# Reading an antibody interface on ABR

A lysine sits in a loop of bovine active breakpoint cluster region-related protein (ABR), surrounded by tyrosines from the antibody Fv examined here. All structures and outcomes described are computed predictions, not laboratory measurements.

Target: VKISVVTKRERSKVPYIVRQCVEEVEKRGIEEVGIYRISGVATDIQALKAVFDANNKDILLMLSDMDINAIAGTLKLYFRELPEPLLTDRLYPAFMEGIALSDPAAKENCMMHLLRSLPDPNLITFLFLLEHLKRVAEKEPVNKMSLHNLATVFGPTLLRPSEVESKAHLTSAADIWSHDVMAQVQVLLYYLQHPPISF

Starting design: VH: EVQLVQSGGGLVKPGGSLRLSCAASGFTFMSYYMNWVRQAPGKGLEWVSYISFMGSYTVYADSVKGRFTISRDNAKNSLYLQMNSLRAEDTAVYYCARDLTPSSTYEAFDIWGQGTMVTVSS VL: DIQMTQSPSSVSASIGDRVTITCRASQSISSHLNWYQQKPGKAPKLLIYAASSLQSGVPSRFSGSGSGTYFTLTISSLQAEDFAVYFCQQYYSIPYTFGGGTKVDIK

A model of the two together, with the target as the first chain:
Amino acid sequence: VKISVVTKRERSKVPYIVRQCVEEVEKRGIEEVGIYRISGVATDIQALKAVFDANNKDILLMLSDMDINAIAGTLKLYFRELPEPLLTDRLYPAFMEGIALSDPAAKENCMMHLLRSLPDPNLITFLFLLEHLKRVAEKEPVNKMSLHNLATVFGPTLLRPSEVESKAHLTSAADIWSHDVMAQVQVLLYYLQHPPISF
Amino acid sequence: EVQLVQSGGGLVKPGGSLRLSCAASGFTFMSYYMNWVRQAPGKGLEWVSYISFMGSYTVYADSVKGRFTISRDNAKNSLYLQMNSLRAEDTAVYYCARDLTPSSTYEAFDIWGQGTMVTVSS
Amino acid sequence: DIQMTQSPSSVSASIGDRVTITCRASQSISSHLNWYQQKPGKAPKLLIYAASSLQSGVPSRFSGSGSGTYFTLTISSLQAEDFAVYFCQQYYSIPYTFGGGTKVDIK
């Protein structure tokens, strides 16, 4: 289900699953070594996802008792399973082109305009996640998660080519595929390092 | 200094219209969602509406849907509330408020205007 | 719509007293609750966000706690400037709703 449909149905700015998982990680996981990099147990992740999908009254109890790496994994799974990536597949070519710009002023202008081109629910959810990831990185001395580590985890999750582009890539050399992954990481890293505070 | 300065209130008969204005200064206006909140005399607070930072999304309380329109002009750092088909129960002090969304992960009203009285009476 | 119920509706207290105000939600709102202070003729002022986080510039005698459906605002040692009306507000879902207010008066 698209984020815009979820936030309208929930009457929220950010999907409930995103808000709750982030808040629990902030409460119990900010100092967890390898948070977001370490995999939670797959059956726990699927169980929590199912409870969120059903809007079950036991969500808060389940969150308090669940392994924090499973909660982090549930958040990653949510973004991975979106019918369209958070930064949209429509804008994917533009993000790839923008991050490749050599002039720093032109790059910044382009990258900020791309964010403004997102639907508001996508943009608000991205900014919500971005602020969280910056706070995780601020605790790197304890949790061992740098901005680069977090960009590596989330970049390909939030920014993916369309089905048509994926098929074209599969018929290409592996070198092209690894170049796209590096660029996806660089897009997220750019925003982590250059917060979009003002236009 | 960060501030919101309001204008446009007054006395109006039922069925009439008013337009409230809220001028922002001291901060990057277009970085924030904006809200209207009202308070009937001697009563509590009631949220009325919000508008997204680019103005593409507007949301209203059921009590005002179809009668009130929230808008913003980011070039003028200004927020507006157009109130049509006014009723006696719309009588209140109207506040504009800055929402921490999206500049924070929390949704709170951290800066408020001084309030504008709207009186709807025959 | 989420109903927010505050108690007590008013309290008379002396300078130095500990004052506790409660707020109950009609359904779980996680920790998505703010507290505001309002003095006569003035706009509300944000005190606490996210149930327990103190807003910048707010004295440390103010504290908030709770999650789910039950929340408290505590003033550990009441000062002259604390005589006001206090409102809780949920931001879990639209419409954002406020409690009915608690008036703190001098005894």

Numbering runs sequentially along each chain, not by an antibody scheme. Each candidate is made from and compared with the current lead, initially the starting design.

## Heavy-chain aspartate 99 to tyrosine

Asp99, in CDR-H3, forms a salt bridge with target Lys13. Up, down, or flat: predicted binding with tyrosine here?

Prediction: Down. The candidate cannot be placed reliably on the target, so its contacts are unknown. Losing the negative charge beside Lys13 is the likely cost.

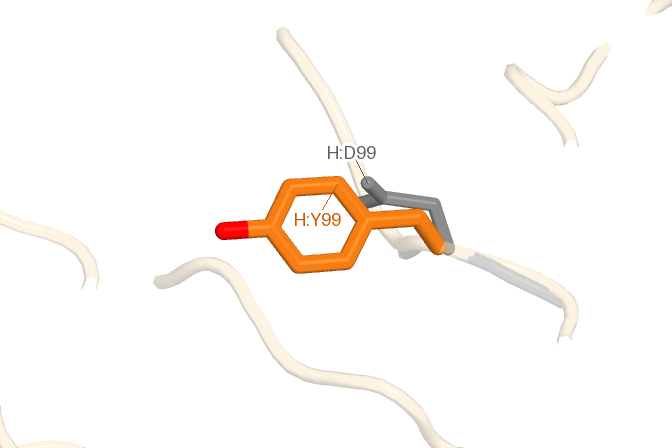
Heavy-chain aspartate 99 (gray, overlaid on the new pose) to tyrosine (orange), with no target residue (blue in other close-ups) near enough to draw. In every panel, a dashed line is a polar contact in that particular model; the text goes by what most predictions agree on, which may be fewer bonds.

## Light-chain tyrosine 92 to tryptophan

Tyr92, in CDR-L3, rests against target Tyr16, and its backbone hydrogen-bonds to target Arg19. Is the tryptophan variant expected to enhance binding?

Prediction: No, binding is about the same, and tyrosine stays. The modelled pose is uncertain, so contacts cannot explain the result.

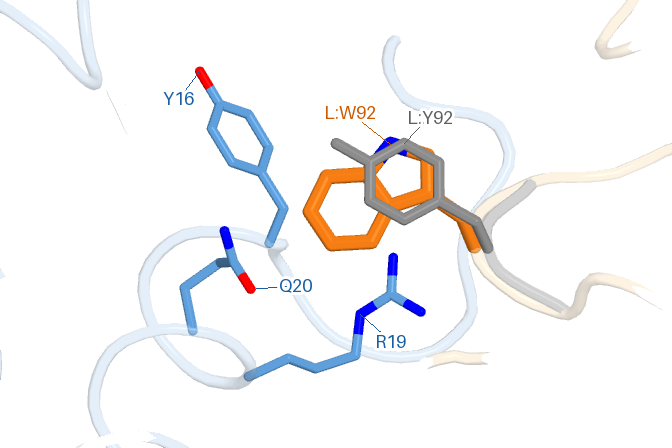
Light-chain tyrosine 92 to tryptophan, with target Tyr16, Arg19 and Gln20.

## Heavy-chain aspartate 99 to methionine

The current lead still pairs Asp99 with target Lys13. Which direction does predicted affinity move with methionine?

Prediction: Downward. No dependable pose emerges. Methionine is flexible but uncharged, so, like tyrosine, it probably suffers from the missing salt bridge.

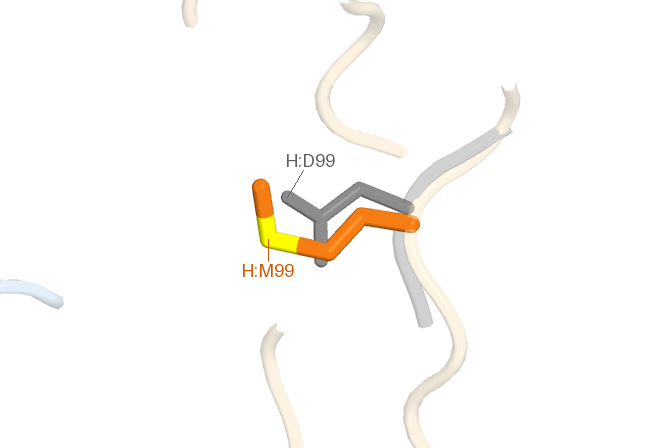
Heavy-chain aspartate 99 to methionine, old binder overlaid on the new pose, with no target residue near enough to draw.

## Heavy-chain aspartate 99 to glutamate

Glutamate lengthens the side chain facing target Lys13 by one carbon. Is this variant predicted to bind less or more avidly than the current lead?

Prediction: Far more avidly, and it becomes the current lead. Glu99 keeps the salt bridge. Heavy-chain Ser103 gains contact with target Leu127, while heavy-chain Thr101 releases target Lys13 and Ile124. The position seems to need both charge and reach, with the longer acid perhaps letting the loop settle more comfortably.

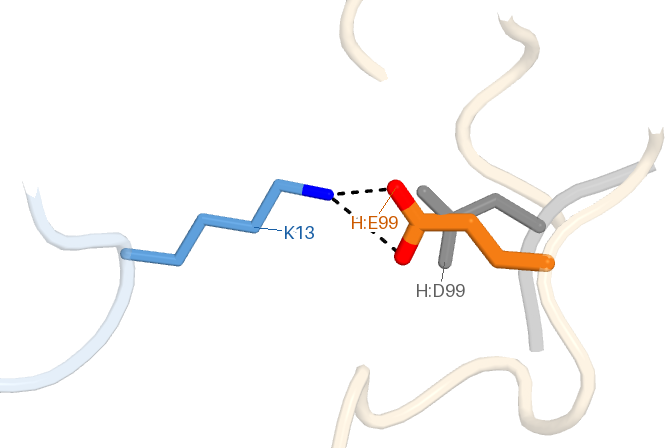
Heavy-chain aspartate 99 to glutamate, with target Lys13.

## Heavy-chain threonine 28 to glutamate

Thr28, in CDR-H1, touches target Ser198. Up, down, or flat: computed binding with glutamate here?

Prediction: Flat, so threonine stays. Glu28 adds a salt bridge to target Arg116 and a hydrogen bond to Ser198, but light-chain backbone bonds to target Tyr16 and Arg11 disappear. Gains and losses may cancel.

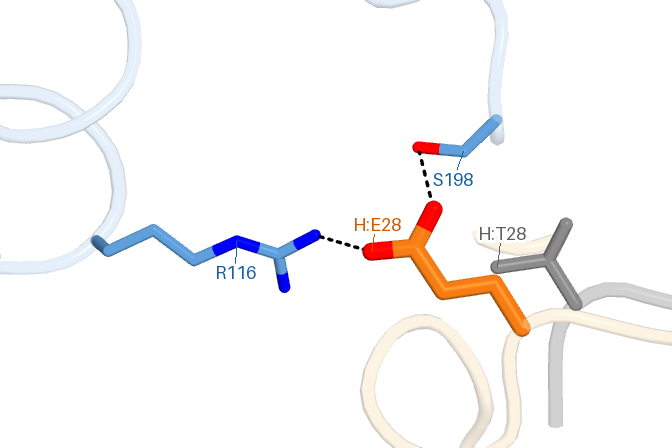
Heavy-chain threonine 28 to glutamate, with target Arg116 and Ser198.

## Heavy-chain tyrosine 50 to glutamine

Tyr50, in CDR-H2, lies against target Lys13. Does the glutamine variant enhance predicted binding?

Prediction: No, it greatly reduces binding. There is no trustworthy pose to inspect. An aromatic ring offers lysine's long side chain a broad face, which glutamine presumably cannot replace.

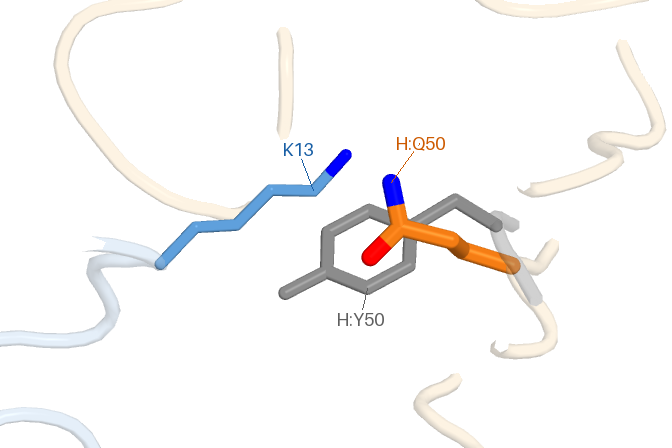
Heavy-chain tyrosine 50 to glutamine, with target Lys13.

## Heavy-chain serine 104 to alanine

Ser104, in CDR-H3, has no lasting contact with the target. Which direction does modelled affinity move with alanine?

Prediction: Sharply upward, and Ala104 joins Glu99 in the current lead. It nestles against target Lys13 and Ile124, and its backbone hydrogen-bonds to target Arg19. A methyl group probably suits these hydrocarbon surfaces better than a hydroxyl, which is costly to pull from water.

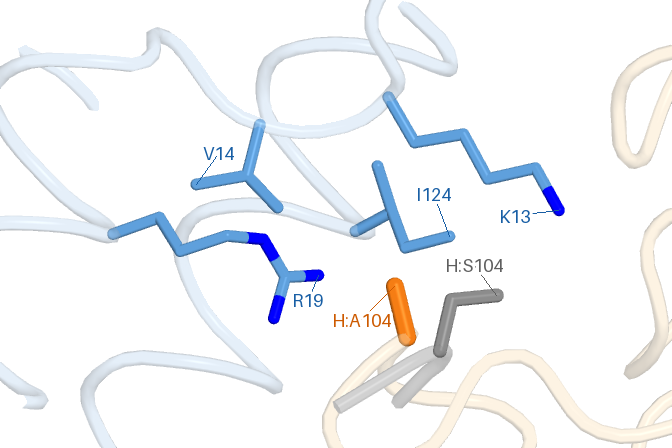
Heavy-chain serine 104 to alanine, with target Lys13, Val14, Arg19 and Ile124.

## Heavy-chain serine 52 to asparagine and methionine 54 to lysine

Both original CDR-H2 residues touch and hydrogen-bond to target Asp120, Met54 through its backbone. Would you expect the double variant to bind less or more avidly than the current lead?

Prediction: Far less avidly. Asn52 keeps its Asp120 contacts, but Lys54 bonds to the backbone of target Arg116 instead, and heavy-chain Phe53 loses its backbone bond to Asp120. The loop's fit around that acid may be disturbed, though neither edit can be blamed alone.

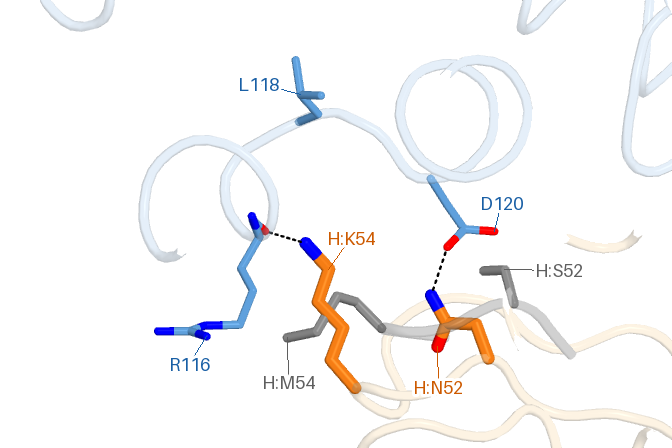
Heavy-chain serine 52 to asparagine and methionine 54 to lysine, with target Arg116, Leu118 and Asp120.

## Heavy-chain methionine 54 to arginine and glutamate 107 to tryptophan

Met54 contacts target Asp120, while Glu107, in CDR-H3, forms a salt bridge with target Arg19. Up, down, or flat: predicted binding after both edits?

Prediction: Down, by a wide margin. Arg54 gains a salt bridge to Asp120 and hydrogen bonds to the target backbone at Arg116 and Leu118. Trp107 presses against target Lys13, Val14 and Arg19, but the salt bridge there is gone. Trading an acid for bulk in this positive patch may outweigh the gains, although the edits are not tested separately.

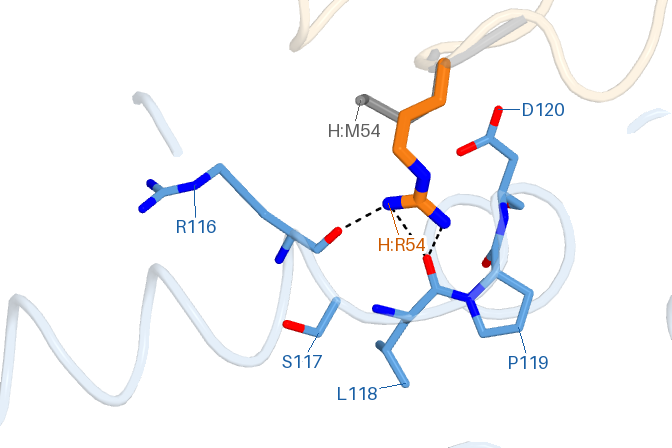
Heavy-chain methionine 54 to arginine, with target Arg116 through Asp120.

## Heavy-chain serine 31 to tyrosine

Ser31, in CDR-H1, touches target Phe199 and hydrogen-bonds to its backbone. Does the tyrosine variant enhance computed binding?

Prediction: No, binding is essentially unaltered, and serine stays. Tyr31 hydrogen-bonds to target Arg116 and leans on target Ile197, apparently exchanging one set of contacts for another of similar worth.

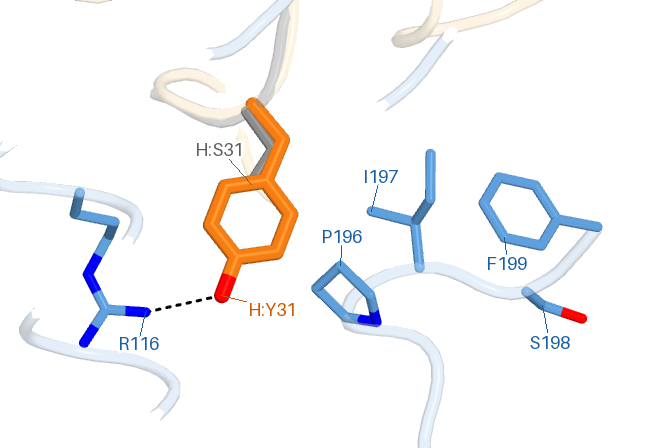
Heavy-chain serine 31 to tyrosine, with target Arg116, Ile197 and Phe199.

## Heavy-chain methionine 54 to lysine and threonine 105 to lysine

Met54 sits against target Asp120, and Thr105, in CDR-H3, hydrogen-bonds to target Glu131. Which direction does predicted affinity move with lysine at both?

Prediction: Upward, and both edits enter the current lead. Lys54 keeps the backbone bond to Asp120, adds a salt bridge with it, and bonds to the target backbone at Arg116 and Leu118. Lys105 makes a backbone hydrogen bond to target Arg19 but lies against the like-charged target Arg135.

The credit belongs to the pair. Lys54 lacks this salt bridge when combined with Asn52, suggesting that its value depends on its neighbours.

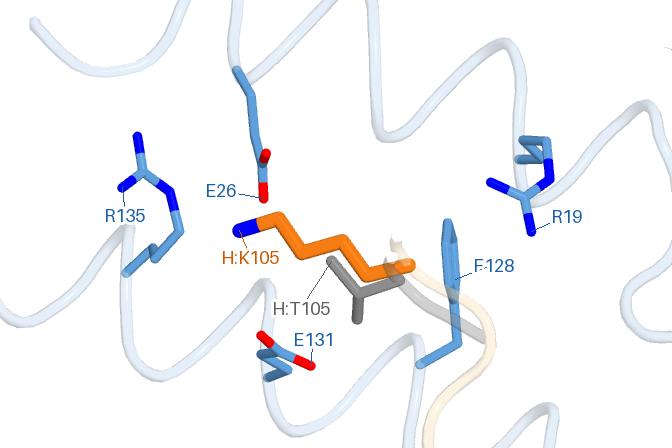
Heavy-chain threonine 105 to lysine, with target Arg19, Glu131 and Arg135.

## Heavy-chain lysine 54 to tyrosine

Lys54 now engages target Asp120 and the nearby target backbone. Is the tyrosine variant modelled to bind less or more avidly than the current lead?

Prediction: Less avidly. Tyr54 touches target Arg116 and Asp120 and keeps its own backbone bond, but loses the salt bridge and the bonds to the target backbone. Aromatic contact seems a poor substitute for them.

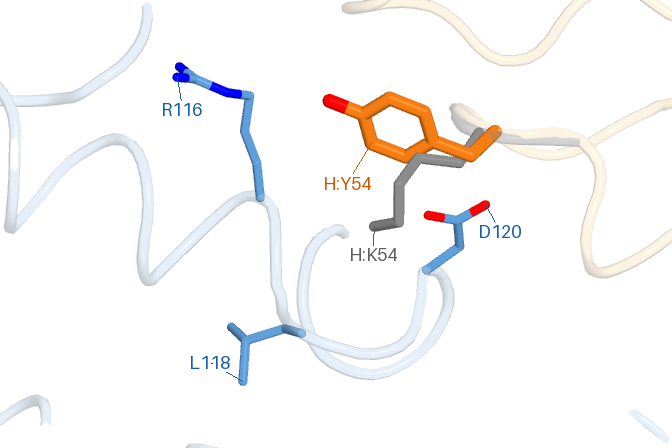
Heavy-chain lysine 54 to tyrosine, with target Arg116, Leu118 and Asp120.

## Light-chain serine 28 to leucine

Ser28, in CDR-L1, only grazes target Leu60. Up, down, or flat: predicted binding with leucine here?

Prediction: Flat, so serine stays. Leu28 meets target Leu60 and Leu61, but light-chain Ser30 leaves Leu60 and heavy-chain Phe53 leaves target Leu127. The added hydrophobic contact may merely offset those losses.

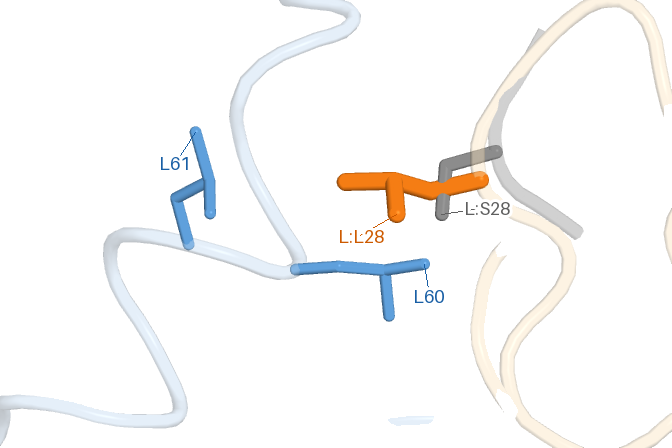
Light-chain serine 28 to leucine, with target Leu60 and Leu61.

## Heavy-chain serine 31 to tyrosine and glutamate 107 to aspartate

Ser31 contacts target Phe199, and Glu107 pairs with target Arg19. Is the double variant expected to enhance binding?

Prediction: No, binding is about the same, and neither edit is kept. Tyr31 again reaches target Arg116 and Ile197, while Asp107 forms its salt bridge with target Lys13 instead. Since Tyr31 alone changes little in an earlier lead, the shorter acid is probably tolerated, perhaps because it still finds a positive partner.

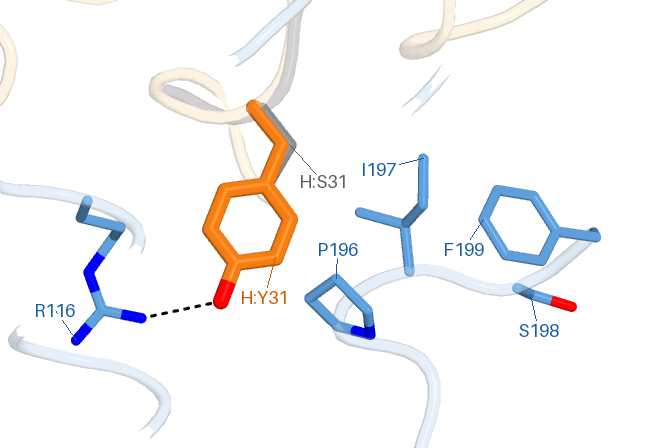
Heavy-chain serine 31 to tyrosine, with target Arg116 and Pro196 through Phe199.

## What ABR wants from a binder

The best design carries four heavy-chain edits: methionine 54 to lysine, aspartate 99 to glutamate, serine 104 to alanine and threonine 105 to lysine. It is predicted to bind far better than the starting design, and its modelled interface is confident.

Final design: VH: EVQLVQSGGGLVKPGGSLRLSCAASGFTFMSYYMNWVRQAPGKGLEWVSYISFKGSYTVYADSVKGRFTISRDNAKNSLYLQMNSLRAEDTAVYYCARELTPSAKYEAFDIWGQGTMVTVSS VL: DIQMTQSPSSVSASIGDRVTITCRASQSISSHLNWYQQKPGKAPKLLIYAASSLQSGVPSRFSGSGSGTYFTLTISSLQAEDFAVYFCQQYYSIPYTFGGGTKVDIK

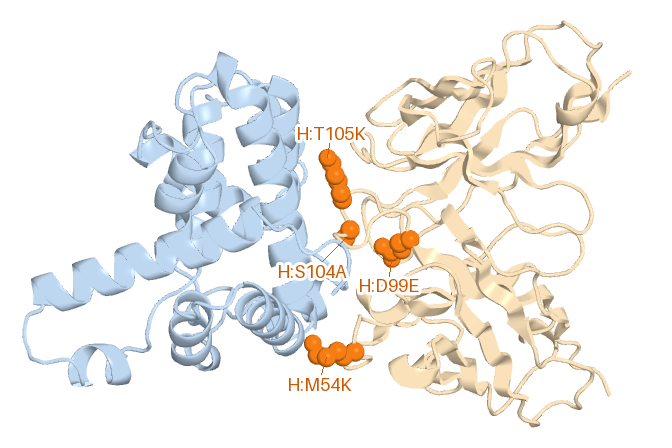
The final complex, with the target pale blue, the binder pale orange and side chains that differ from the start as orange spheres.

Around target Lys13, the predictions favor a long acid at heavy-chain 99, an aromatic ring at heavy-chain 50 and a small nonpolar side chain at heavy-chain 104. Heavy-chain Tyr33 and light-chain Tyr96 also contact this lysine, though neither is varied.

At target Asp120, they favor lysine over tyrosine at heavy-chain 54, in a loop that retains Ser52 and sets Phe53 against target Leu123, Ile124 and Leu127. Near target Arg19, they favor keeping an acid at heavy-chain 107, although that evidence comes from paired edits. The separate contribution of heavy-chain Lys105 is unknown.

The predictions argue against uncharged replacements at heavy-chain 99, glutamine at 50, and the heavy-chain combinations Asn52 with Lys54 and Arg54 with Trp107. Larger side chains at heavy-chain 28 and 31 or light-chain 28 make new contacts without a predicted gain, so the fit around the target's Lys13 and Asp120 deserves attention first.